# Reading the Surface of a DUF4274 Protein, One Mutation at a Time

The binder in this story covers a mostly greasy patch, where leucines and alanines on helices meet a loop of glycine, leucine and proline. A few polar and positively charged side chains sit among them. The target is a DUF4274 domain-containing protein from Luteibacter, possibly one domain of a longer chain, and the binder is an antibody Fv. Every structure and every outcome here was computed, not measured, and no binding has been tested in the lab.

Target sequence: MHPDLTPDMPRSELHERLHDHNWDDGVALPQAVLDHANCDLPLALDAFWLADAYEALLGGIETTPFNAERLAFGRELAQRILAGHYPRTMTGFHPPLSRVQRYTFAKLGLPSIFLDDIPRAE

Starting binder, VH and VL: VH: QVHLEESGGGLVKPGGSLRLSCVASGFTFSDYYMSWIRQAPGKGLEWLSYISRSSSSSSNADSMKGRFTISRDNARSSLYLQVHSLRVEDTAVYYCARGSRLTILLLGNLGHWGQGTLVTVSS VL: QSALTQPPSASGTPGQRVTISCSGSSSNIGHFFVHWYQQLPGTAPKLLIYSNDDRPSGVPDRFSGSRSGTSASLAISGLRSEDEADYYCAAWDFLEYDSVFGTGTKVTVL

Co-folded model of the target and the binder:
């Protein structure tokens, strides 16, 4: 377990830690959040966009020593999401995309699971 | 007009090597992912390899086990496939095809193909 | 190498509708676009349908495609003798990190 996480940490604290993370420090903390028992699909999708993981799927950028770790993290995260690893809870998620950005990603072939809203339970 | 011209096929003995070439014209070659596909006589299409626009990423099918190496020379608008340790089952027509400008996810959108070059592996 | 599964053959008489299935998995057709190719005897393949259901310029609208679940379908309505060819589906596979073709279907016009 990453030293900053506890086994019973609630999803809301996992979310807070993920959003406070400085990605210049590498992927160890985000990976621990994604391995945590309380991580759900909305949180995994949140991490997908925070990590720019669409880059690993689209393949439009050059891999360098400086981005290789984040690209590998993003590829693994995308594979987990597409394989149905995370539970589809109703905690809610809205991709941080304009309507034009969503349309563009859809035409490029990015799967709809990354583009669609997950409604919050009433 | 988009044109792709394969060459370098021919008769070769098992264990031999060939370098296949594909010369492109009628478009900005460096803007596109490129692919090699083969088809054994009377058989279906087999996806072999792709290469990104800058050569920063490429695939090698597991069945090739490092025997095939894809490369490109953007200054010469040329795509290459180096094939080593050839086997009788590598006998096929080899096609080059233009892939996507934008994304690896659209590699299966192969709108332009060459006419193919025949490789025959026989003792 | 993985392949998408197609029936080996299909047939019809002129004017009939013929459909060709393409069966995949969640790692390919379940999440990614399907493309279709027509290969006339002795020629290179030609793109027929891309991104599930879009037609390139010059492809008549009697060719149509669809995707549902982990499967895709190509339909040829108003079958004509010039449609006698081999047909292949293709899709990206995220586990292989490469594209795959279907096994191919020979369409015969009776």
């Amino acid at each position: 377990m990453h030293p900053d996480l506890t086994p019973d940490m609630p999803r809301s604290e996992l979310h807070e830690r993920l959003h406070d993370h400085n990605w210049d420090d590498g992927v160890a903390l985000p990976q621990a959040v994604l391995d945590h028992a309380n991580c759900d699909l909305p949180l995994a999708l949140d991490a997908f966009w925070l990590a720019d993981a669409y880059e690993a799927l689209l393949g439009g950028i050059e891999t360098t020593p400086f981005n290789a770790e984040r690209l590998a993290f993003g590829r693994e995260l995308a594979q987990r999401i597409l394989a149905g690893h995370y539970p589809r809870t109703m905690t809610g998620f809205h991709p941080p995309l304009s309507r034009v950005q969503r349309y563009t990603f859809a035409k490029l072939g990015l799967p709809s699971i990354f583009l669609d809203d997950i409604p919050r339970a009433e | 007009q988009v044109h792709l011209e394969e060459s370098g096929g021919g008769l070769v003995k098992p264990g031999g090597s060939l370098r296949l070439s594909c010369v492109a014209s009628g478009f900005t070659f460096s803007d596109y992912y490129m692919s090699w596909i083969r088809q054994a006589p009377g058989k279906g299409l087999e996806w072999l390899s792709y290469i990104s626009r800058s050569s920063s990423s490429s695939s090698n099918a597991d069945s090739m086990k490092g025997r095939f190496t894809i490369s490109r020379d953007n200054a010469r608008s040329s795509l290459y496939l180096q094939v080593h340790s050839l086997r009788v089952e590598d006998t096929a027509v080899y096609y080059c095809a233009r892939g996507s400008r934008l994304t690896i996810l659209l590699l299966g959108n192969l709108g332009h193909w060459g006419q193919g070059t025949l490789v025959t592996v026989s003792s | 190498q993985s392949a998408l599964t197609q029936p080996p053959s299909a047939s019809g008489t002129p004017g009939q509708r013929v459909t060709i299935s393409c069966s995949g998995s969640s790692s390919n057709i379940g999440h990614f676009f399907v493309h279709w190719y027509q290969q006339l005897p002795g020629t290179a393949p030609k793109l027929l349908i891309y991104s599930n259901d879009d037609r390139p310029s010059g492809v008549p609208d009697r060719f149509s495609g669809s995707r549902s679940g982990t499967s895709a379908s190509l339909a040829i309505s108003g079958l004509r003798s010039e449609d006698e060819a081999d047909y292949y589906c293709a899709a990206w596979d995220f586990l292989e990190y490469d594209s795959v073709f279907g096994t191919g279907t020979k369409v015969t016009v009776l």

Residues are numbered sequentially along each chain. In the starting model, the VH loop CDR-H3 lay across target L57, L58, L108 and G109. VL covered the neighboring ground: CDR-L1 met L82, G109 and P111, while CDR-L3 reached Q79, L82 and R75. Each candidate below was built from the incumbent, the best design so far.

## CDR-H3 and the edge of CDR-H2

The first candidate combined three mutations: T103→L and L106→F in VH CDR-H3, and Y97→K in VL CDR-L3. It scored far below the starting design, which stayed the incumbent. T103 had used its side chain to hydrogen-bond the backbone of target L58, L106 had rested on L108, and Y97 had bonded to the backbone of A56 and lain against R75. The new side chains could not be placed reliably. Leucine's side chain cannot hydrogen-bond, which may have contributed, but the three changes cannot be separated.

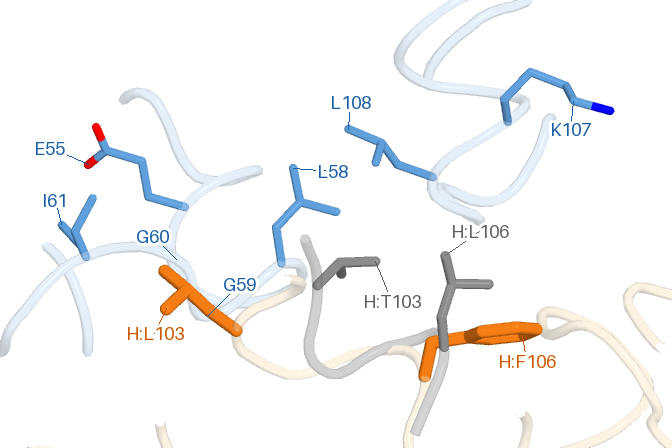
VH T103→L and L106→F modeled on the earlier design's pose, with old side chains gray, new ones orange and target residues, including L58 and L108, blue. In every panel, a dashed line is a polar contact in that particular model; some don't hold up in repeat predictions, and the text doesn't count them.

The next candidate carried one mutation, S56→R in VH CDR-H2, and scored level with the incumbent, which was kept. S56 had sat against target E62. Arginine stayed there and added a salt bridge, as opposite charges would suggest. VL D54 also paired with target K107, while VH L105 lost its contact with G109. The contacts don't settle why these shifts left the prediction unchanged.

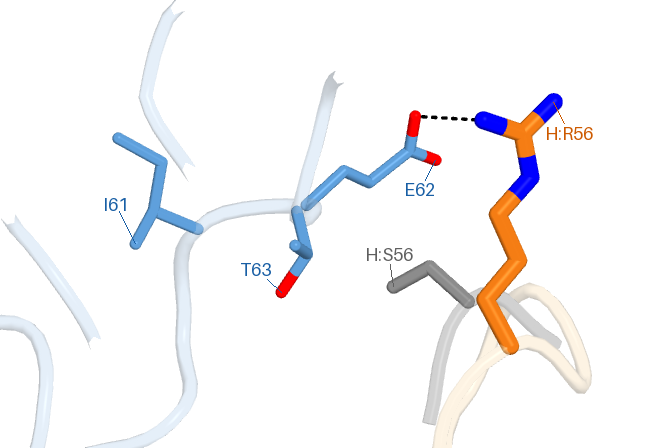
VH S56→R beside target I61, E62 and T63.

## CDR-L1 at position 32, CDR-H3 at position 104

F32→V, in VL CDR-L1, was tried alone and scored far below the incumbent, so F32 remained. The phenylalanine had nestled against target L82 and P111; valine kept no lasting contact with the target. Two neighbors loosened as well, with VH L105 leaving L58 and VL F94 no longer resting on Q79. The likely reason is size: valine offers much less nonpolar surface than a phenylalanine ring.

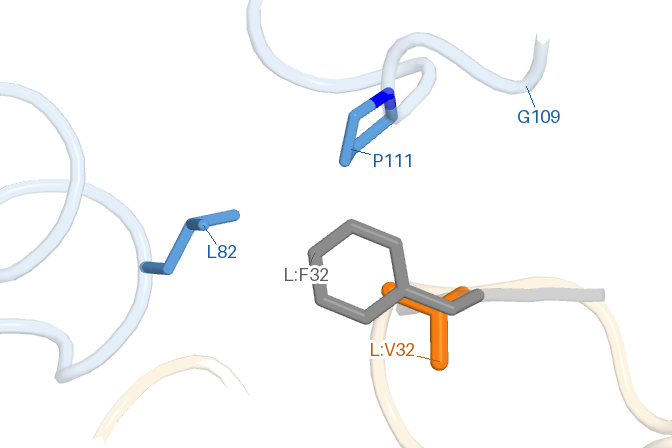
VL F32→V near target L82, G109 and P111.

In VH CDR-H3, I104→T scored about the same as the incumbent and was not adopted. I104 had shared a backbone-to-backbone hydrogen bond with target L58 and rested on that residue. Threonine preserved the backbone bond and used its side chain to bond the backbone of L57, but gave up the packing against L58. VH L105 also lost G109. A polar contact gained for a greasy one lost may explain the even result.

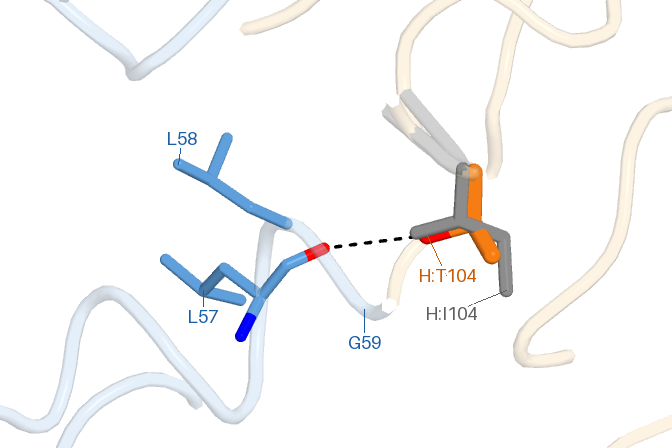
VH I104→T beside target L57, L58 and G59.

## CDR-L3 around R75

The following candidate changed three VL aromatics: F33→G in CDR-L1, with F94→L and Y97→L in CDR-L3. It scored far below the incumbent and was dropped. F33 had covered G109. F94 had rested on Q79 and L82 while its backbone bonded to Q79, and Y97 had touched R75 and bonded to the backbone of A56. None of the replacements had a trustworthy modeled position. Glycine has no side chain with which to replace F33's coverage, though the blame could lie with any of the three.

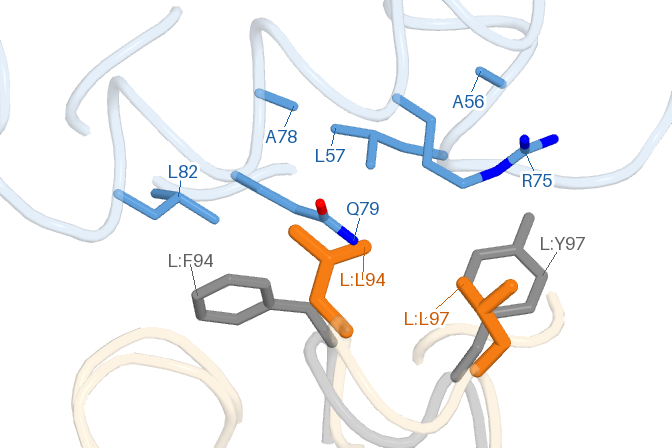
VL F94→L and Y97→L around target A56, L57, R75, A78, Q79 and L82.

Y97→D then came alone, and this candidate scored above the incumbent and replaced it. The contacts do not readily explain that. Aspartate lost tyrosine's bond to A56 and its packing on R75, and held no steady contact of its own. VL F94's backbone bond to Q79 and VH L105's contact with G109 disappeared too. One tentative reason is charge: a negative side chain suits the neighborhood of positively charged R75 even without a stable modeled bond.

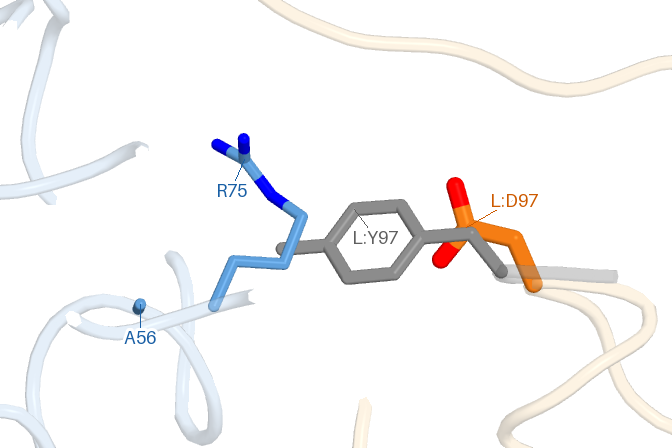
VL Y97→D near target A56 and R75.

With D97 in place, W92→Y in VL CDR-L3 scored level with the incumbent and was not carried forward. W92 had made no steady contact with the target, and tyrosine only grazed R75. The backbone of VL F94 now bonded to R75, but the prediction did not move. Trading one aromatic for another at the margin of the interface was probably a small change.

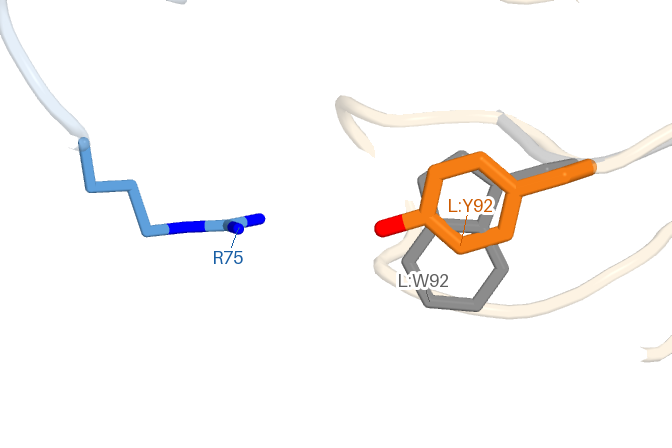
VL W92→Y near target R75.

## CDR-L1 and its neighbors

Another candidate paired Y33→F in VH CDR-H1 with F32→L in VL CDR-L1. It scored far below the incumbent, which stood. Y33 had lightly brushed target L58, G59 and G60, while F32 rested on P111. Neither new side chain could be placed with confidence. Leucine is greasy but lacks phenylalanine's aromatic ring, a plausible weakness at position 32, although this pairing does not isolate it.

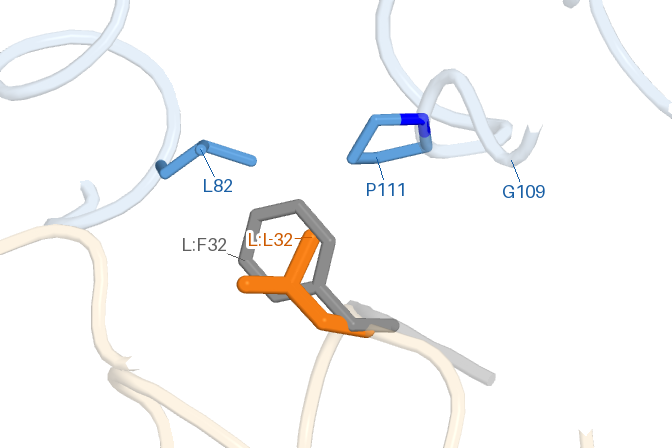
VL F32→L near target L82, G109 and P111.

Next, S26→Y in VL CDR-L1 was joined by a second attempt at W92→Y in CDR-L3. The pair scored above the incumbent, and both mutations were carried forward. S26 had not touched the target; Y26 settled against L82 and A83. VH L105 regained G109, and VL F94 reached L57 and bonded through its backbone to R75. Since W92→Y alone had made no difference to the same parent, the gain probably depended on Y26, whose larger aromatic side chain could cover nonpolar surface that serine could not.

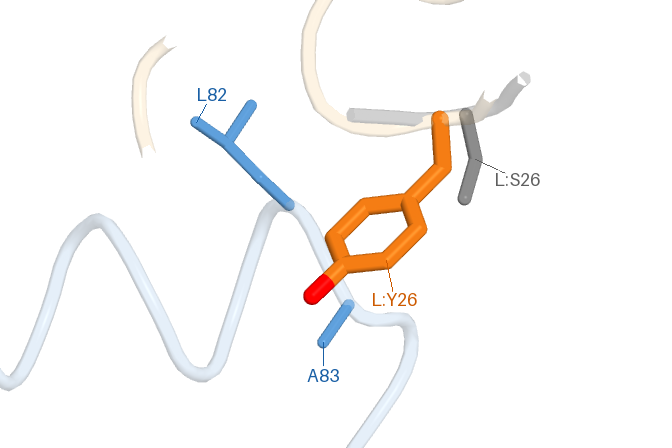
VL S26→Y beside target L82 and A83.

## The leucines of CDR-H3

L106→S, a single mutation in VH CDR-H3, scored below the incumbent, and L106 was retained. The leucine had rested on target L108, while serine merely skimmed it. A small polar side chain is a poor substitute for a greasy one against another leucine, which probably accounts for the drop.

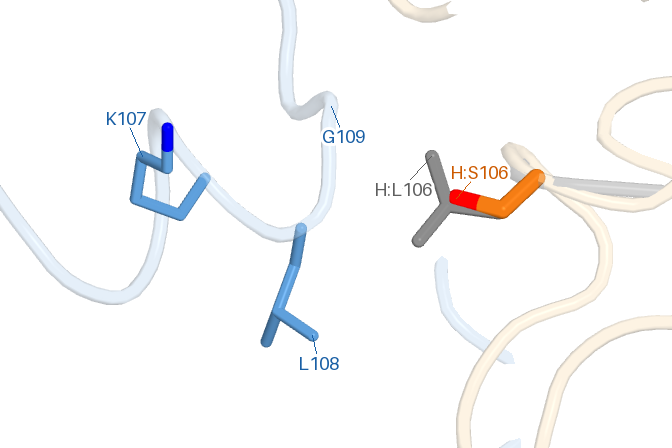
VH L106→S near target K107, L108 and G109.

A broader candidate combined VH L105→S in CDR-H3 with VL Y26→Q in CDR-L1 and D54→W in CDR-L2. It scored far below the incumbent and was set aside. L105 had covered L57, L58, G109 and L110, but serine only grazed L58. Q26 lost L82 and A83, and W54 lost D54's faint touch on K107. VH R53 and S54 gained hydrogen bonds, to the backbone of G60 and to E62, yet T103 lost L58 and L106 lost L108. Less nonpolar coverage is the likeliest common thread, but no single mutation can be held responsible.

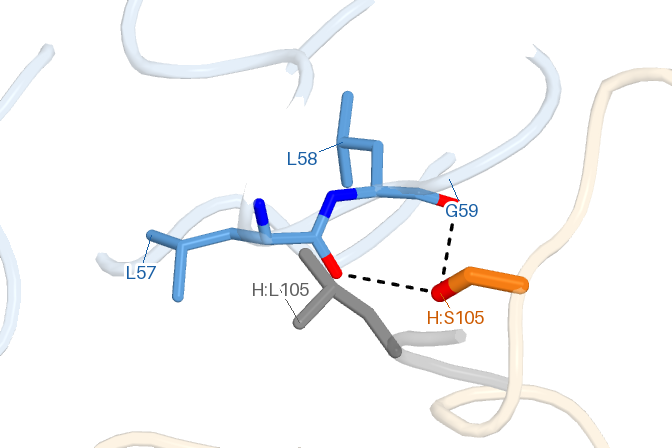
VH L105→S near target L57, L58 and G59, with the old binder laid onto the new pose.

## CDR-L1 and the greasy pocket

The next candidate joined R101→P in VH CDR-H3 to Y26→W and I29→V in VL CDR-L1. It scored above the incumbent, and all three mutations were kept. W26 held the same neighbors as Y26, L82 and A83. Positions 101 and 29 had no steady target contact before or after, while VL L95 lost Q79 and D97 lost its packing on R75. The contacts don't explain the gain, nor do they show which mutation mattered.

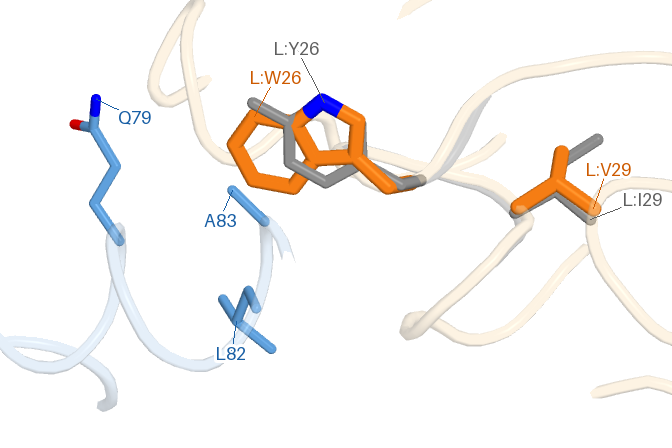
VL Y26→W and I29→V near target Q79, L82 and A83.

Three VL phenylalanines changed together in the following candidate: F32→Y and F33→R in CDR-L1, and F94→Y in CDR-L3. It scored far below the incumbent, which was unchanged. F32 had rested on L82 and P111, F33 on G109, and F94 on L57, R75, A78, Q79 and L82, with a backbone bond to R75. The replacements could not be placed dependably. Each adds polarity or charge where the incumbent had a purely nonpolar ring, a possible shared fault.

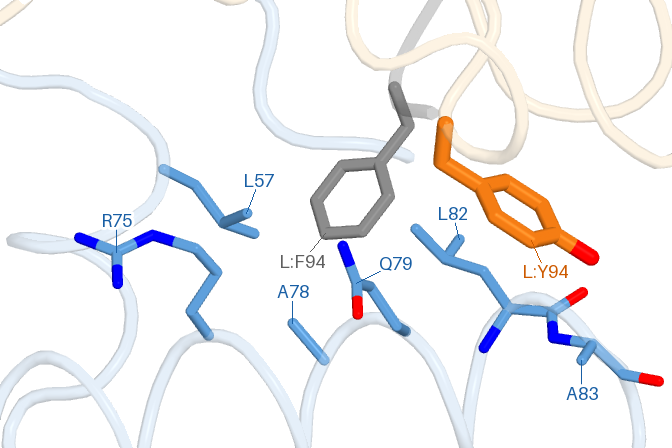
VL F94→Y among target L57, R75, A78, Q79, L82 and A83.

L106→A in VH CDR-H3 and W26→S in VL CDR-L1 were then tried together, and the pair scored far below the incumbent. Both original residues stayed. A106 no longer reached L108, and S26 no longer reached L82 or A83; a new hydrogen bond from VH S54 to E62 did not make up for it in the prediction. Both replacements are much smaller, so lost coverage is the probable cause, with the shares unknown.

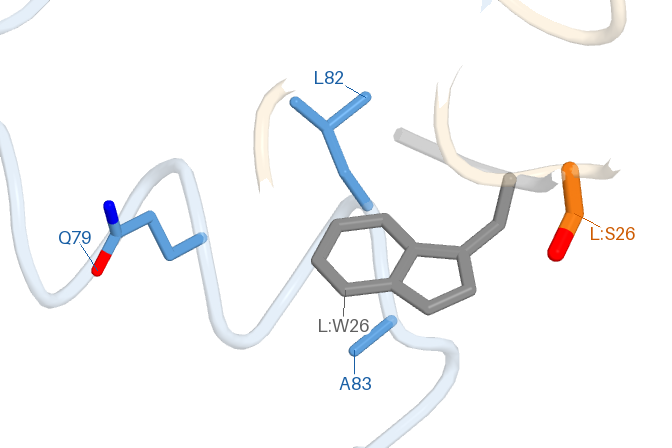
VL W26→S near target Q79, L82 and A83.

F32→H in VL CDR-L1 and F94→Q in CDR-L3 made up another pair, which scored far below the incumbent and was rejected. The phenylalanines' contacts were those described above, and neither newcomer had a reliable modeled position. Histidine and glutamine are both more polar than phenylalanine, which probably suits this greasy surface less well, though the two effects remain entangled.

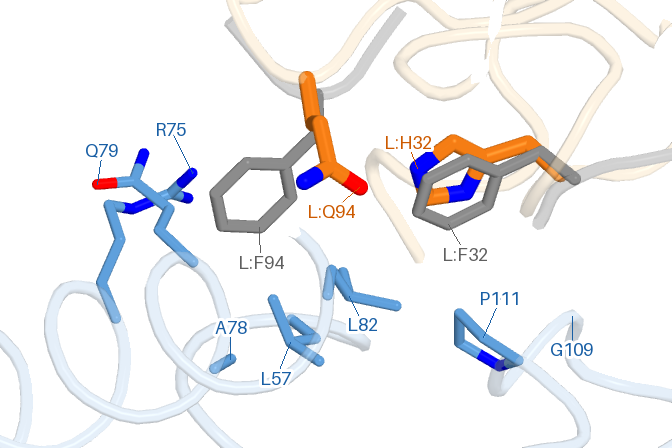
VL F94→Q and F32→H near target L57, R75, A78, Q79, L82, G109 and P111.

A further candidate brought together VH L105→I in CDR-H3, VL F32→S in CDR-L1 and VL Y92→F in CDR-L3. It scored far below the incumbent, which kept its place. I105 held L57, L58 and G109 but lost L110. S32 lost both L82 and P111, and F92 lost the light touch on R75. F94 shifted too, giving up R75, A78 and its packing on Q79 while gaining P111 and a backbone bond to Q79. Serine's small, polar side chain is the likeliest weak point, but the combination leaves that unproven.

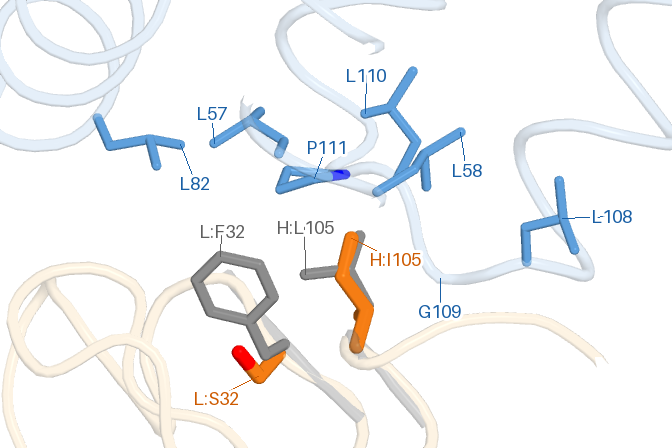
VH L105→I and VL F32→S near target L57, L58, L82, L108, G109, L110 and P111.

## What this surface wants from a binder

The best design overall was the candidate that introduced P101, W26 and V29. Its full set of changes from the start is VH R101→P and VL S26→W, I29→V, W92→Y and Y97→D, and it was predicted to score far above the starting binder.

Best design, VH and VL: VH: QVHLEESGGGLVKPGGSLRLSCVASGFTFSDYYMSWIRQAPGKGLEWLSYISRSSSSSSNADSMKGRFTISRDNARSSLYLQVHSLRVEDTAVYYCARGSPLTILLLGNLGHWGQGTLVTVSS VL: QSALTQPPSASGTPGQRVTISCSGSWSNVGHFFVHWYQQLPGTAPKLLIYSNDDRPSGVPDRFSGSRSGTSASLAISGLRSEDEADYYCAAYDFLEDDSVFGTGTKVTVL

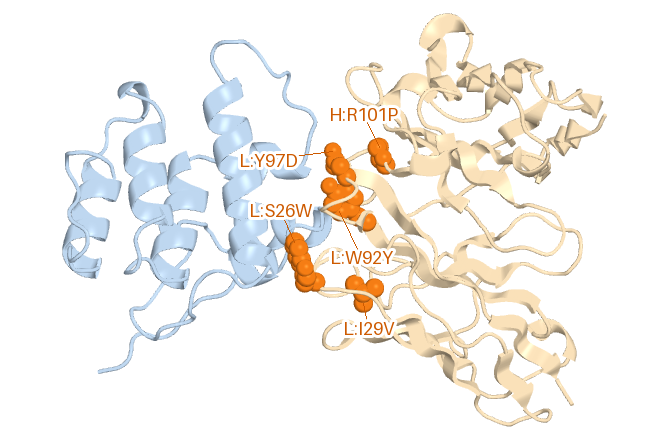
The whole final complex, with the target pale blue, the binder pale orange and side chains that differ from the start shown as orange spheres.

The predictions favor broad, nonpolar coverage. VL F32, against L82 and P111, is the clearest case: valine alone scored far below, and leucine, tyrosine, histidine and serine all appeared in failed combinations. Keeping phenylalanine at VL 33 and 94 also looks prudent, though those positions were only changed alongside others. At VL 26, a large aromatic is favored over serine for covering L82 and A83, while any advantage of tryptophan over tyrosine is unresolved.

On VH, leucine at 106 is favored against L108, since serine alone scored below. Leucine at 105 and threonine at 103 look worth keeping, on weaker, combined evidence. Position 104 tolerated threonine, and arginine at 56 gained a salt bridge without a predicted benefit.

Near R75, aspartate at VL 97 is favored over tyrosine, and the final model shows it forming a salt bridge there. Lysine and leucine at that position appeared only in failed combinations. VL H31, whose side chain bonds to the backbone of L82, was never varied, so its importance is only expected. Above all, the predictions advise against placing small or polar side chains where the binder's large greasy ones meet the target's leucines and proline.